Designing a minibinder for a bacterial TRAM domain

How can a helical protein grip a surface of strands and loops where acidic side chains lie among nonpolar ones? Covering nonpolar groups is generally favorable, but taking water away from charges has a cost. That is the problem posed by the TRAM domain of tRNA-2-methylthio-N(6)-dimethylallyladenosine synthase from Acinetobacter baumannii.

Target sequence: DAMLGKIERVLIEKVSDQDPNILVGTADNTRLVTFVGDASWVGRFAEIEITEIKTLNLVYGELLN

Starting minibinder, 94 residues: MSYEEQFEAFEKGPLGGLSPEEAKELRAKFREIKAIYQSIPPEDEDVRRRVFILGMTVKMNILIASDTHDYPRQAARINRVIERARRVVEEARQ

Modelled complex:
Amino acid sequence: DAMLGKIERVLIEKVSDQDPNILVGTADNTRLVTFVGDASWVGRFAEIEITEIKTLNLVYGELLN
Amino acid sequence: MSYEEQFEAFEKGPLGGLSPEEAKELRAKFREIKAIYQSIPPEDEDVRRRVFILGMTVKMNILIASDTHDYPRQAARINRVIERARRVVEEARQ
């Protein structure tokens, strides 16, 4: 998957329903990106490194500083 | 749950999907970032929050390693997250 290891611009849309430490956002290619972060990021854009592909529609990421 | 309780819960909880040797090594890395967190004075709340986030990032990467059976890639990523935590603490003390 070409997305792995890339830095994506992600609109952070919500905190995960299942884990308050997990944020969910949407990358430019419409895939959902999940990563650890706090709720203050909701509504903001962030640069997220894609660390793993879970499904065609969902990837894991890591928030860059 | 408090930050401390969340570290304790994962440290002591089950971890499957990895070989015994891989699990032992990744749990040692989790203990390492827990120790970094514990080194932070309680009054440095922002530093503690930042290192807590990095600790939970290590947790997530351990779970990914278990799910994908890709120990080398996730172990390397975990090492980099731990080094970020060390730099956060180092910068806070300057």
């Amino acid at each position: 998957d070409a997305m792995l290891g890339k830095i994506e611009r992600v609109l952070i849309e919500k905190v995960s329903d299942q884990d308050p430490n997990i944020l969910v956002g949407t990358a430019d290619n419409t895939r959902l990106v999940t990563f650890v972060g706090d709720a203050s990021w909701v509504g903001r854009f962030a640069e997220i490194e894609i660390t793993e592909i879970k499904t065609l529609n969902l990837v894991y990421g890591e928030l860059l500083n | 749950m408090s930050y401390e309780e969340q570290f304790e819960a994962f440290e002591k909880g089950p971890l499957g999907g990895l070989s015994p040797e891989e699990a032992k090594e990744l749990r040692a890395k989790f203990r390492e970032i827990k120790a970094i967190y514990q080194s932070i004075p309680p009054e440095d709340e922002d530093v503690r929050r930042r290192v807590f986030i990095l600790g939970m990032t290590v947790k997530m990467n351990i779970l990914i390693a278990s799910d994908t059976h890709d120990y080398p890639r996730q172990a390397a990523r975990i090492n980099r997250v731990i080094e970020r935590a060390r730099r956060v603490v180092e910068e806070a003390r300057q």

All structures and binding outcomes here come from computation, not from experiment. Every substitution is in the binder, and each trial is compared with the current lead, initially the starting design.

What would you expect R77F with V81N, both in helix 4, to do to the strength of binding? They are predicted to strengthen it greatly, and this design becomes the current lead. F77 gives up arginine's hydrogen bond to the backbone of target T51 but still rests against that residue. N81 hydrogen-bonds to target E62, which valine only grazed. Binder N61 and Q74 also gain hydrogen bonds, to target E62 and the T51 backbone respectively. Nonpolar cover for the threonine and polar partners for the glutamate may both help, but this trial cannot separate them.

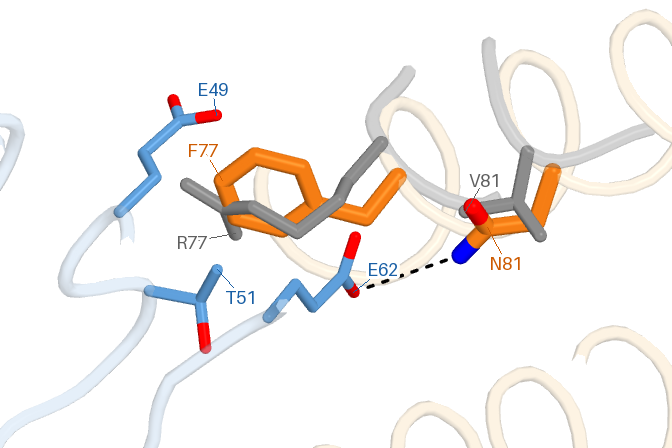
R77F and V81N near target E49, T51 and E62, with old side chains in gray, new ones in orange and target residues in blue. Dashes in these pictures mark polar contacts in a single prediction; only those that persist from model to model count as bonds in the text.

How would you characterize the impact of D67N in helix 3 with R84E in helix 4 on the bound state? The modelled complex is strongly destabilized, and the pair is dropped. In the current lead, binder D67 forms a salt bridge with target K54, and binder R84 with target E62. The variant cannot be placed reliably on the target. Repulsion between the new glutamate and target E62 is a plausible cause, though both charges change together.

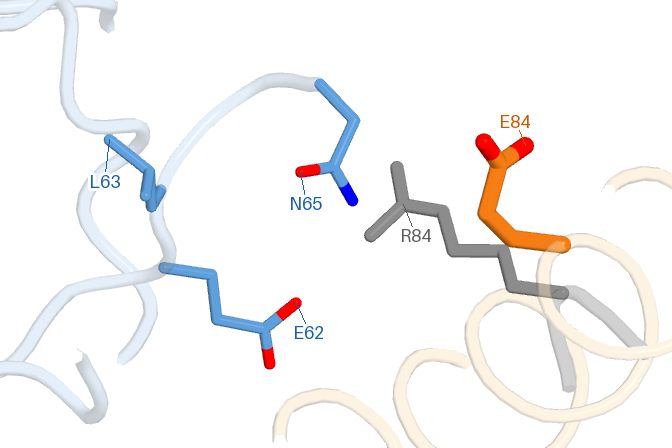
R84E beside target E62, L63 and N65.

Is F52D, in helix 3, beneficial, detrimental or neutral? It is predicted to be highly detrimental, so F52 stays. The phenylalanine ring lies against target N21, whereas the aspartate variant has no dependable binding arrangement. A short, charged side chain probably cannot replace the ring's broad surface.

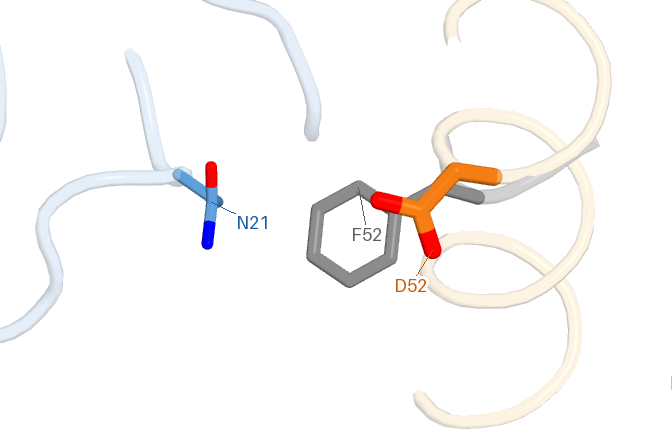
F52D beside target N21.

For the F52S variant, in which direction does binding move, if at all? Sharply downward in the prediction, and the current lead stands. With the ring that met target N21 gone, the binder's placement is again uncertain. Serine is uncharged, which suggests that losing the ring is damaging even without an added negative charge.

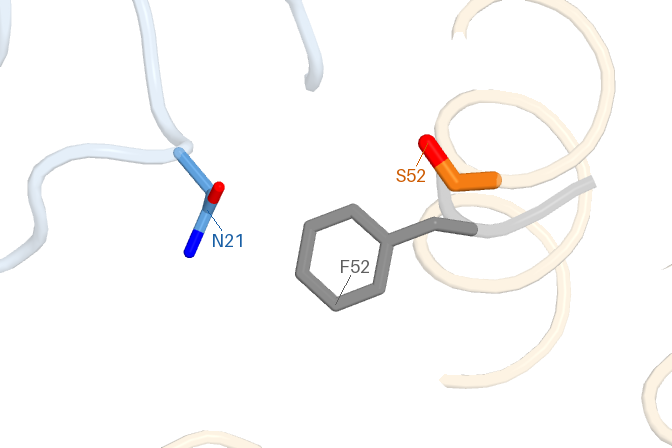
F52S beside target N21.

What, if anything, should I53L in helix 3 do to binding strength? It is predicted to strengthen binding, and L53 joins F77 and N81 in the current lead. Isoleucine contacts target V36 and G37; leucine keeps both and reaches D38 too. Binder M56 regains a contact with target V36, while binder M60 loses one with target Y60. Moving the side chain's branch farther from the backbone seems to improve the fit where this target strand becomes a loop.

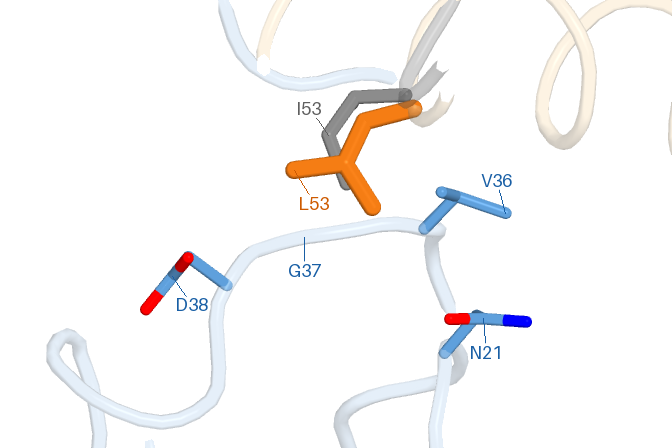
I53L with target N21, V36, G37 and D38.

How does D67M, in helix 3, affect the bound state? Its predicted stability is essentially unaltered, and D67 is kept. In the current lead, the aspartate only brushes target K54, while methionine settles against target Y60. The added nonpolar contact apparently brings too little to matter.

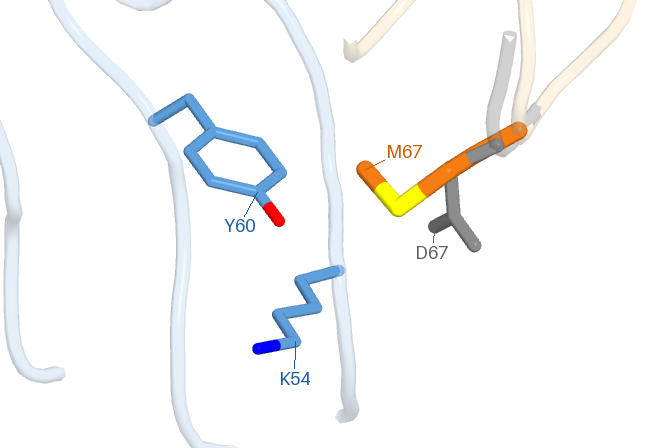
D67M with target K54 and Y60.

Which label fits Q74M with R84K, both in helix 4: beneficial, detrimental or neutral? Neutral, by prediction, so neither is adopted. Methionine loses glutamine's hydrogen bonds to target E52 and the T51 backbone, and lysine does not retain arginine's salt bridge with target E62. Binder R73, however, picks up the backbone hydrogen bond and a salt bridge with target E52, which may offset the losses.

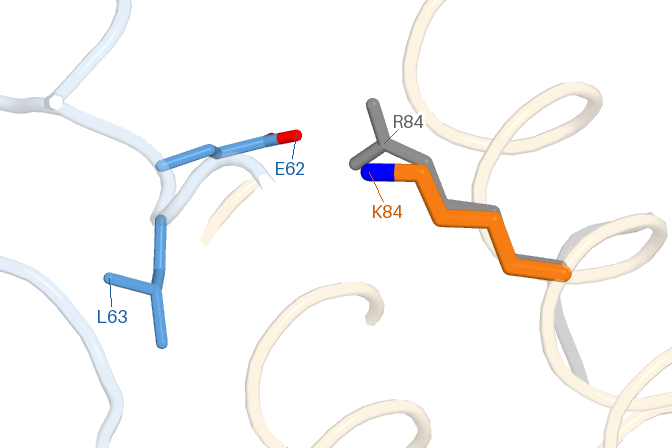
R84K near target E62 and L63.

Which way, if either, does binding shift with F52H and T57N in helix 3? Predicted binding deteriorates greatly, and both are discarded. Histidine scarcely reaches target N21, where phenylalanine sat closely, while N57 touches target E62 much as threonine did. Binder L53 also loses contact with target D38. The smaller, more polar ring is the likelier culprit given the earlier results at position 52, but T57N may contribute.

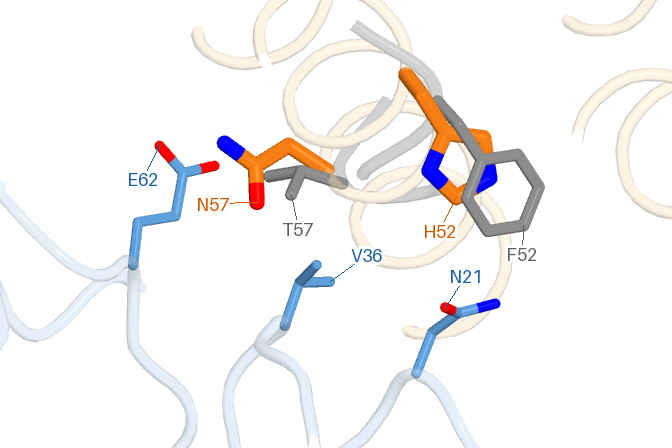
F52H and T57N with target N21, V36 and E62.

What would you expect from D70Q, in a binder loop, together with Q74I in helix 4? Computed binding hardly changes, and the current lead is retained. Q70 removes a negative charge close to target E52, but I74 forfeits the hydrogen bonds to target E52 and the T51 backbone. Binder R73 again forms a salt bridge with target E52, so gains and losses may roughly cancel.

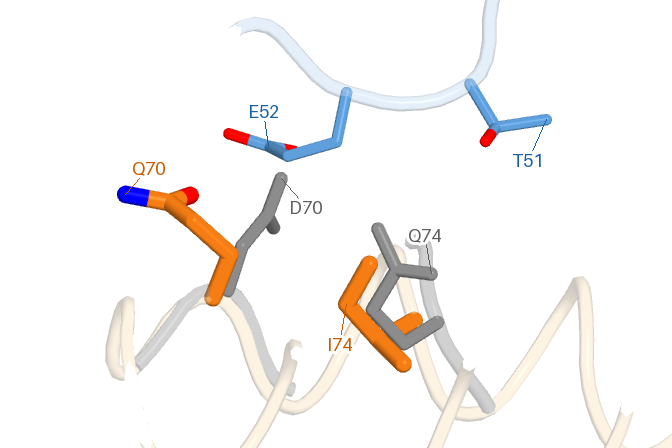
D70Q and Q74I near target T51 and E52.

What happens to the bound state with D67N and F77L? It is modelled as about equally stable, and neither is carried forward. N67 has no persistent target contact, but the aspartate's contact with target K54 was already marginal. Leucine lies against target T51 as phenylalanine does, suggesting that position 77 need not be aromatic. That D67N is tolerated here also casts more suspicion on R84E in their earlier pairing.

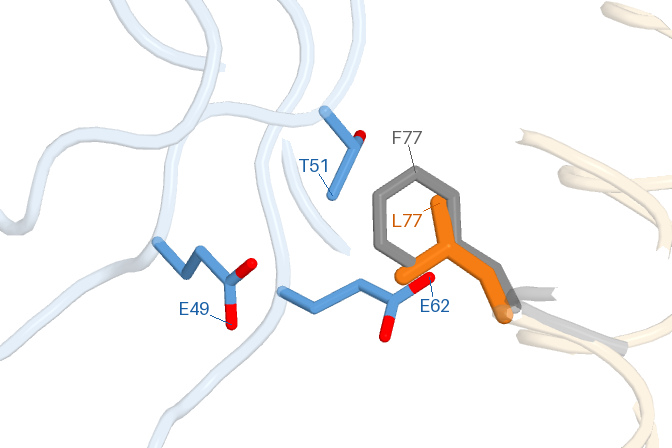
F77L with target E49, T51 and E62.

Would you call L53I with T68R, both in helix 3, beneficial, detrimental or neutral? The prediction is detrimental, so the current lead holds. Returning to isoleucine loses the contact with target D38. R68 keeps threonine's contact with target E52 and adds both a salt bridge to it and a hydrogen bond to the backbone of target I53. The decline fits the earlier preference for leucine, while the arginine's own effect remains unknown despite its new bonds.

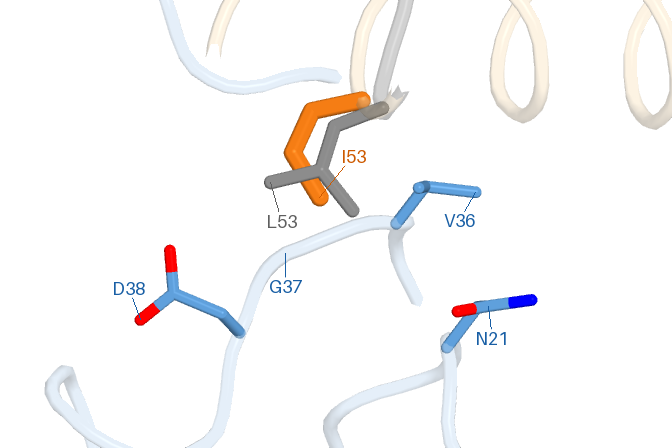
L53I with target N21, V36, G37 and D38.

For M56I in helix 3 with F77Q, what is the direction of any change in binding? Steeply downward, as computed, and the pair is set aside. Isoleucine keeps methionine's contact with target V36 but not with N21. Glutamine trades packing against target T51 for a hydrogen bond to target E49, and binder M60 loses touch with target I22 and V36. Poorer packing along either helix could account for the result.

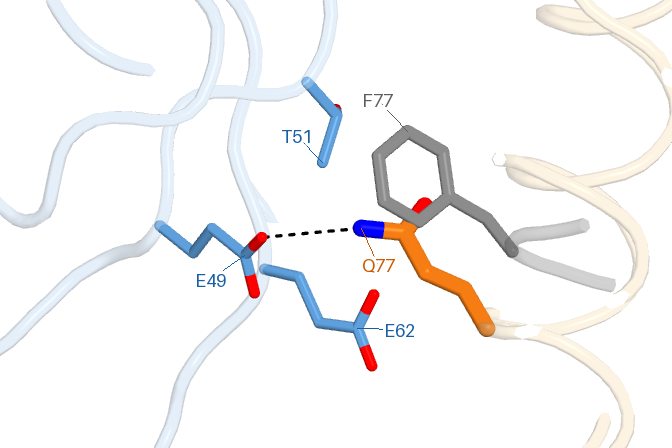
F77Q with target E49, T51 and E62.

What is R80Y, in helix 4, likely to do to the strength of binding? It is expected to weaken binding greatly, so R80 remains. Arginine forms salt bridges with both target E49 and E62, whereas tyrosine finds no lasting partner. Binder R84 also loses its salt bridge with target E62. A neutral ring appears to be a poor replacement for a positive charge between two carboxylates.

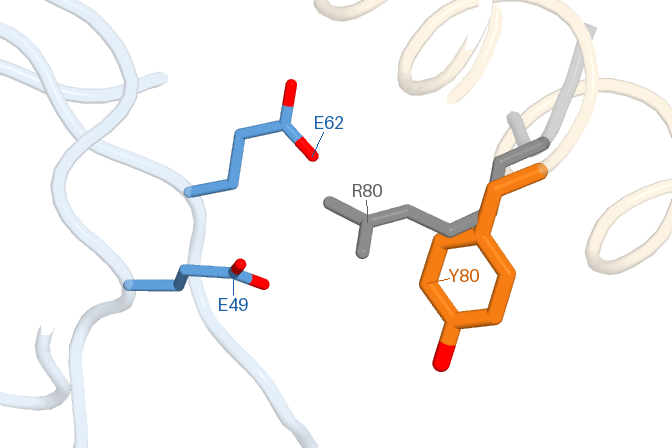
R80Y with target E49 and E62.

How would you describe the effect of F52T with N81R on the bound state? It is predicted to be severely destabilized, and neither is kept. The current lead has F52 against target N21 and N81 hydrogen-bonded to target E62, but the variant yields no trustworthy complex to compare. Losing the ring could suffice, so little can be concluded about arginine at position 81.

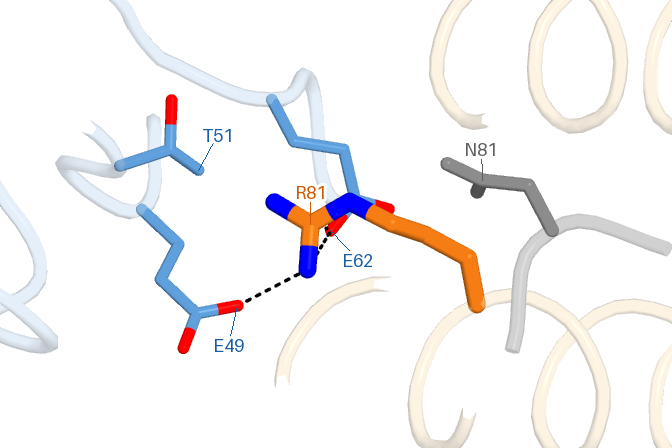
N81R near target E49, T51 and E62.

Is N81H alone beneficial, detrimental or neutral? Strongly detrimental in the prediction, so N81 stays. Histidine still hydrogen-bonds to target E62 and adds packing against it, so its own contacts do not explain the drop. Binder R84, however, loses its salt bridge to that glutamate. The bulkier ring may disturb the arrangement of neighbors that share target E62.

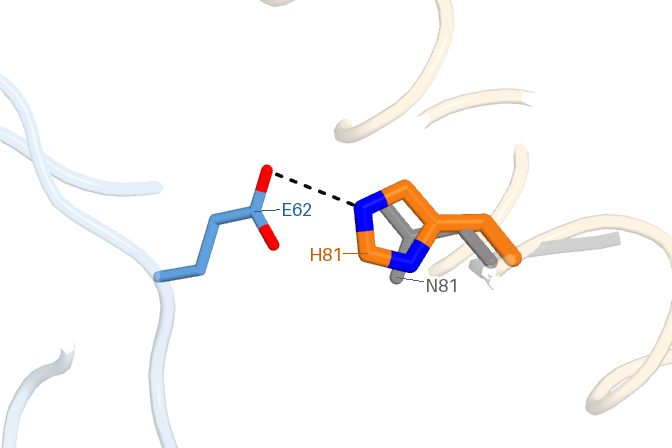
N81H beside target E62.

Does F77R move binding upward, downward or not at all? Downward: predicted binding deteriorates, and F77 is retained. Arginine still touches target T51 and adds a salt bridge with target E49, but binder M60 loses contact with target I22 and V36, and binder D67 comes near the like charge of target E52. This single reversal supports a nonpolar residue at position 77, perhaps because it seats the binder better overall.

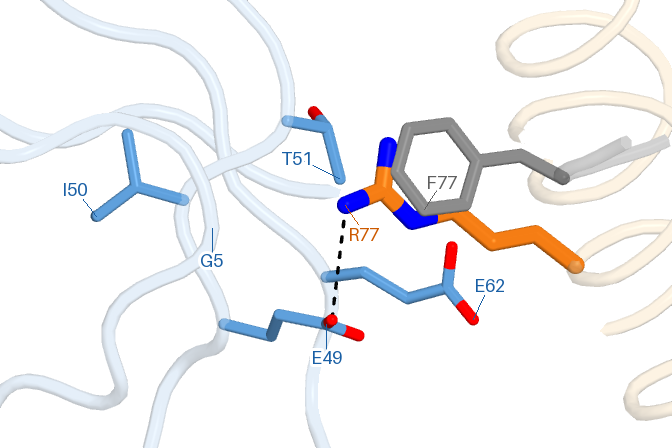
F77R with target G5, E49, I50, T51 and E62.

The best design overall carries I53L, R77F and V81N. It is predicted to bind far better than the starting design, with a confidently modelled interface.

Final sequence: MSYEEQFEAFEKGPLGGLSPEEAKELRAKFREIKAIYQSIPPEDEDVRRRVFLLGMTVKMNILIASDTHDYPRQAAFINRNIERARRVVEEARQ

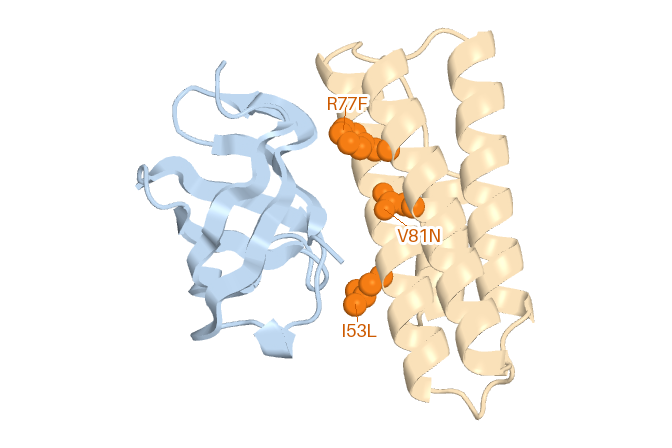
The whole final complex, with the target in pale blue, the binder in pale orange and the side chains changed from the start as orange spheres.

What does this target want from a binder? On helix 3, the predictions favor well-fitted nonpolar side chains: phenylalanine at 52 against target N21, and leucine over isoleucine at 53 against target V36, G37 and D38. Binder M56, M60 and I64 extend this surface, although none is tested alone. On helix 4, they favor phenylalanine or possibly leucine at 77 over target T51, arginine at 80 between target E49 and E62, and a compact asparagine at 81 bonded to E62. Binder R84 also pairs with that glutamate, though lysine is tolerated alongside Q74M. Binder positions 67, 70 and 74 appear more forgiving.

The predictions argue against small or polar residues at binder position 52, arginine at 77, tyrosine at 80, histidine at 81 and, less certainly, an acid at 84. They also favor preserving the surrounding interface, since a variant can gain a salt bridge or hydrogen bond and still be predicted to bind less well.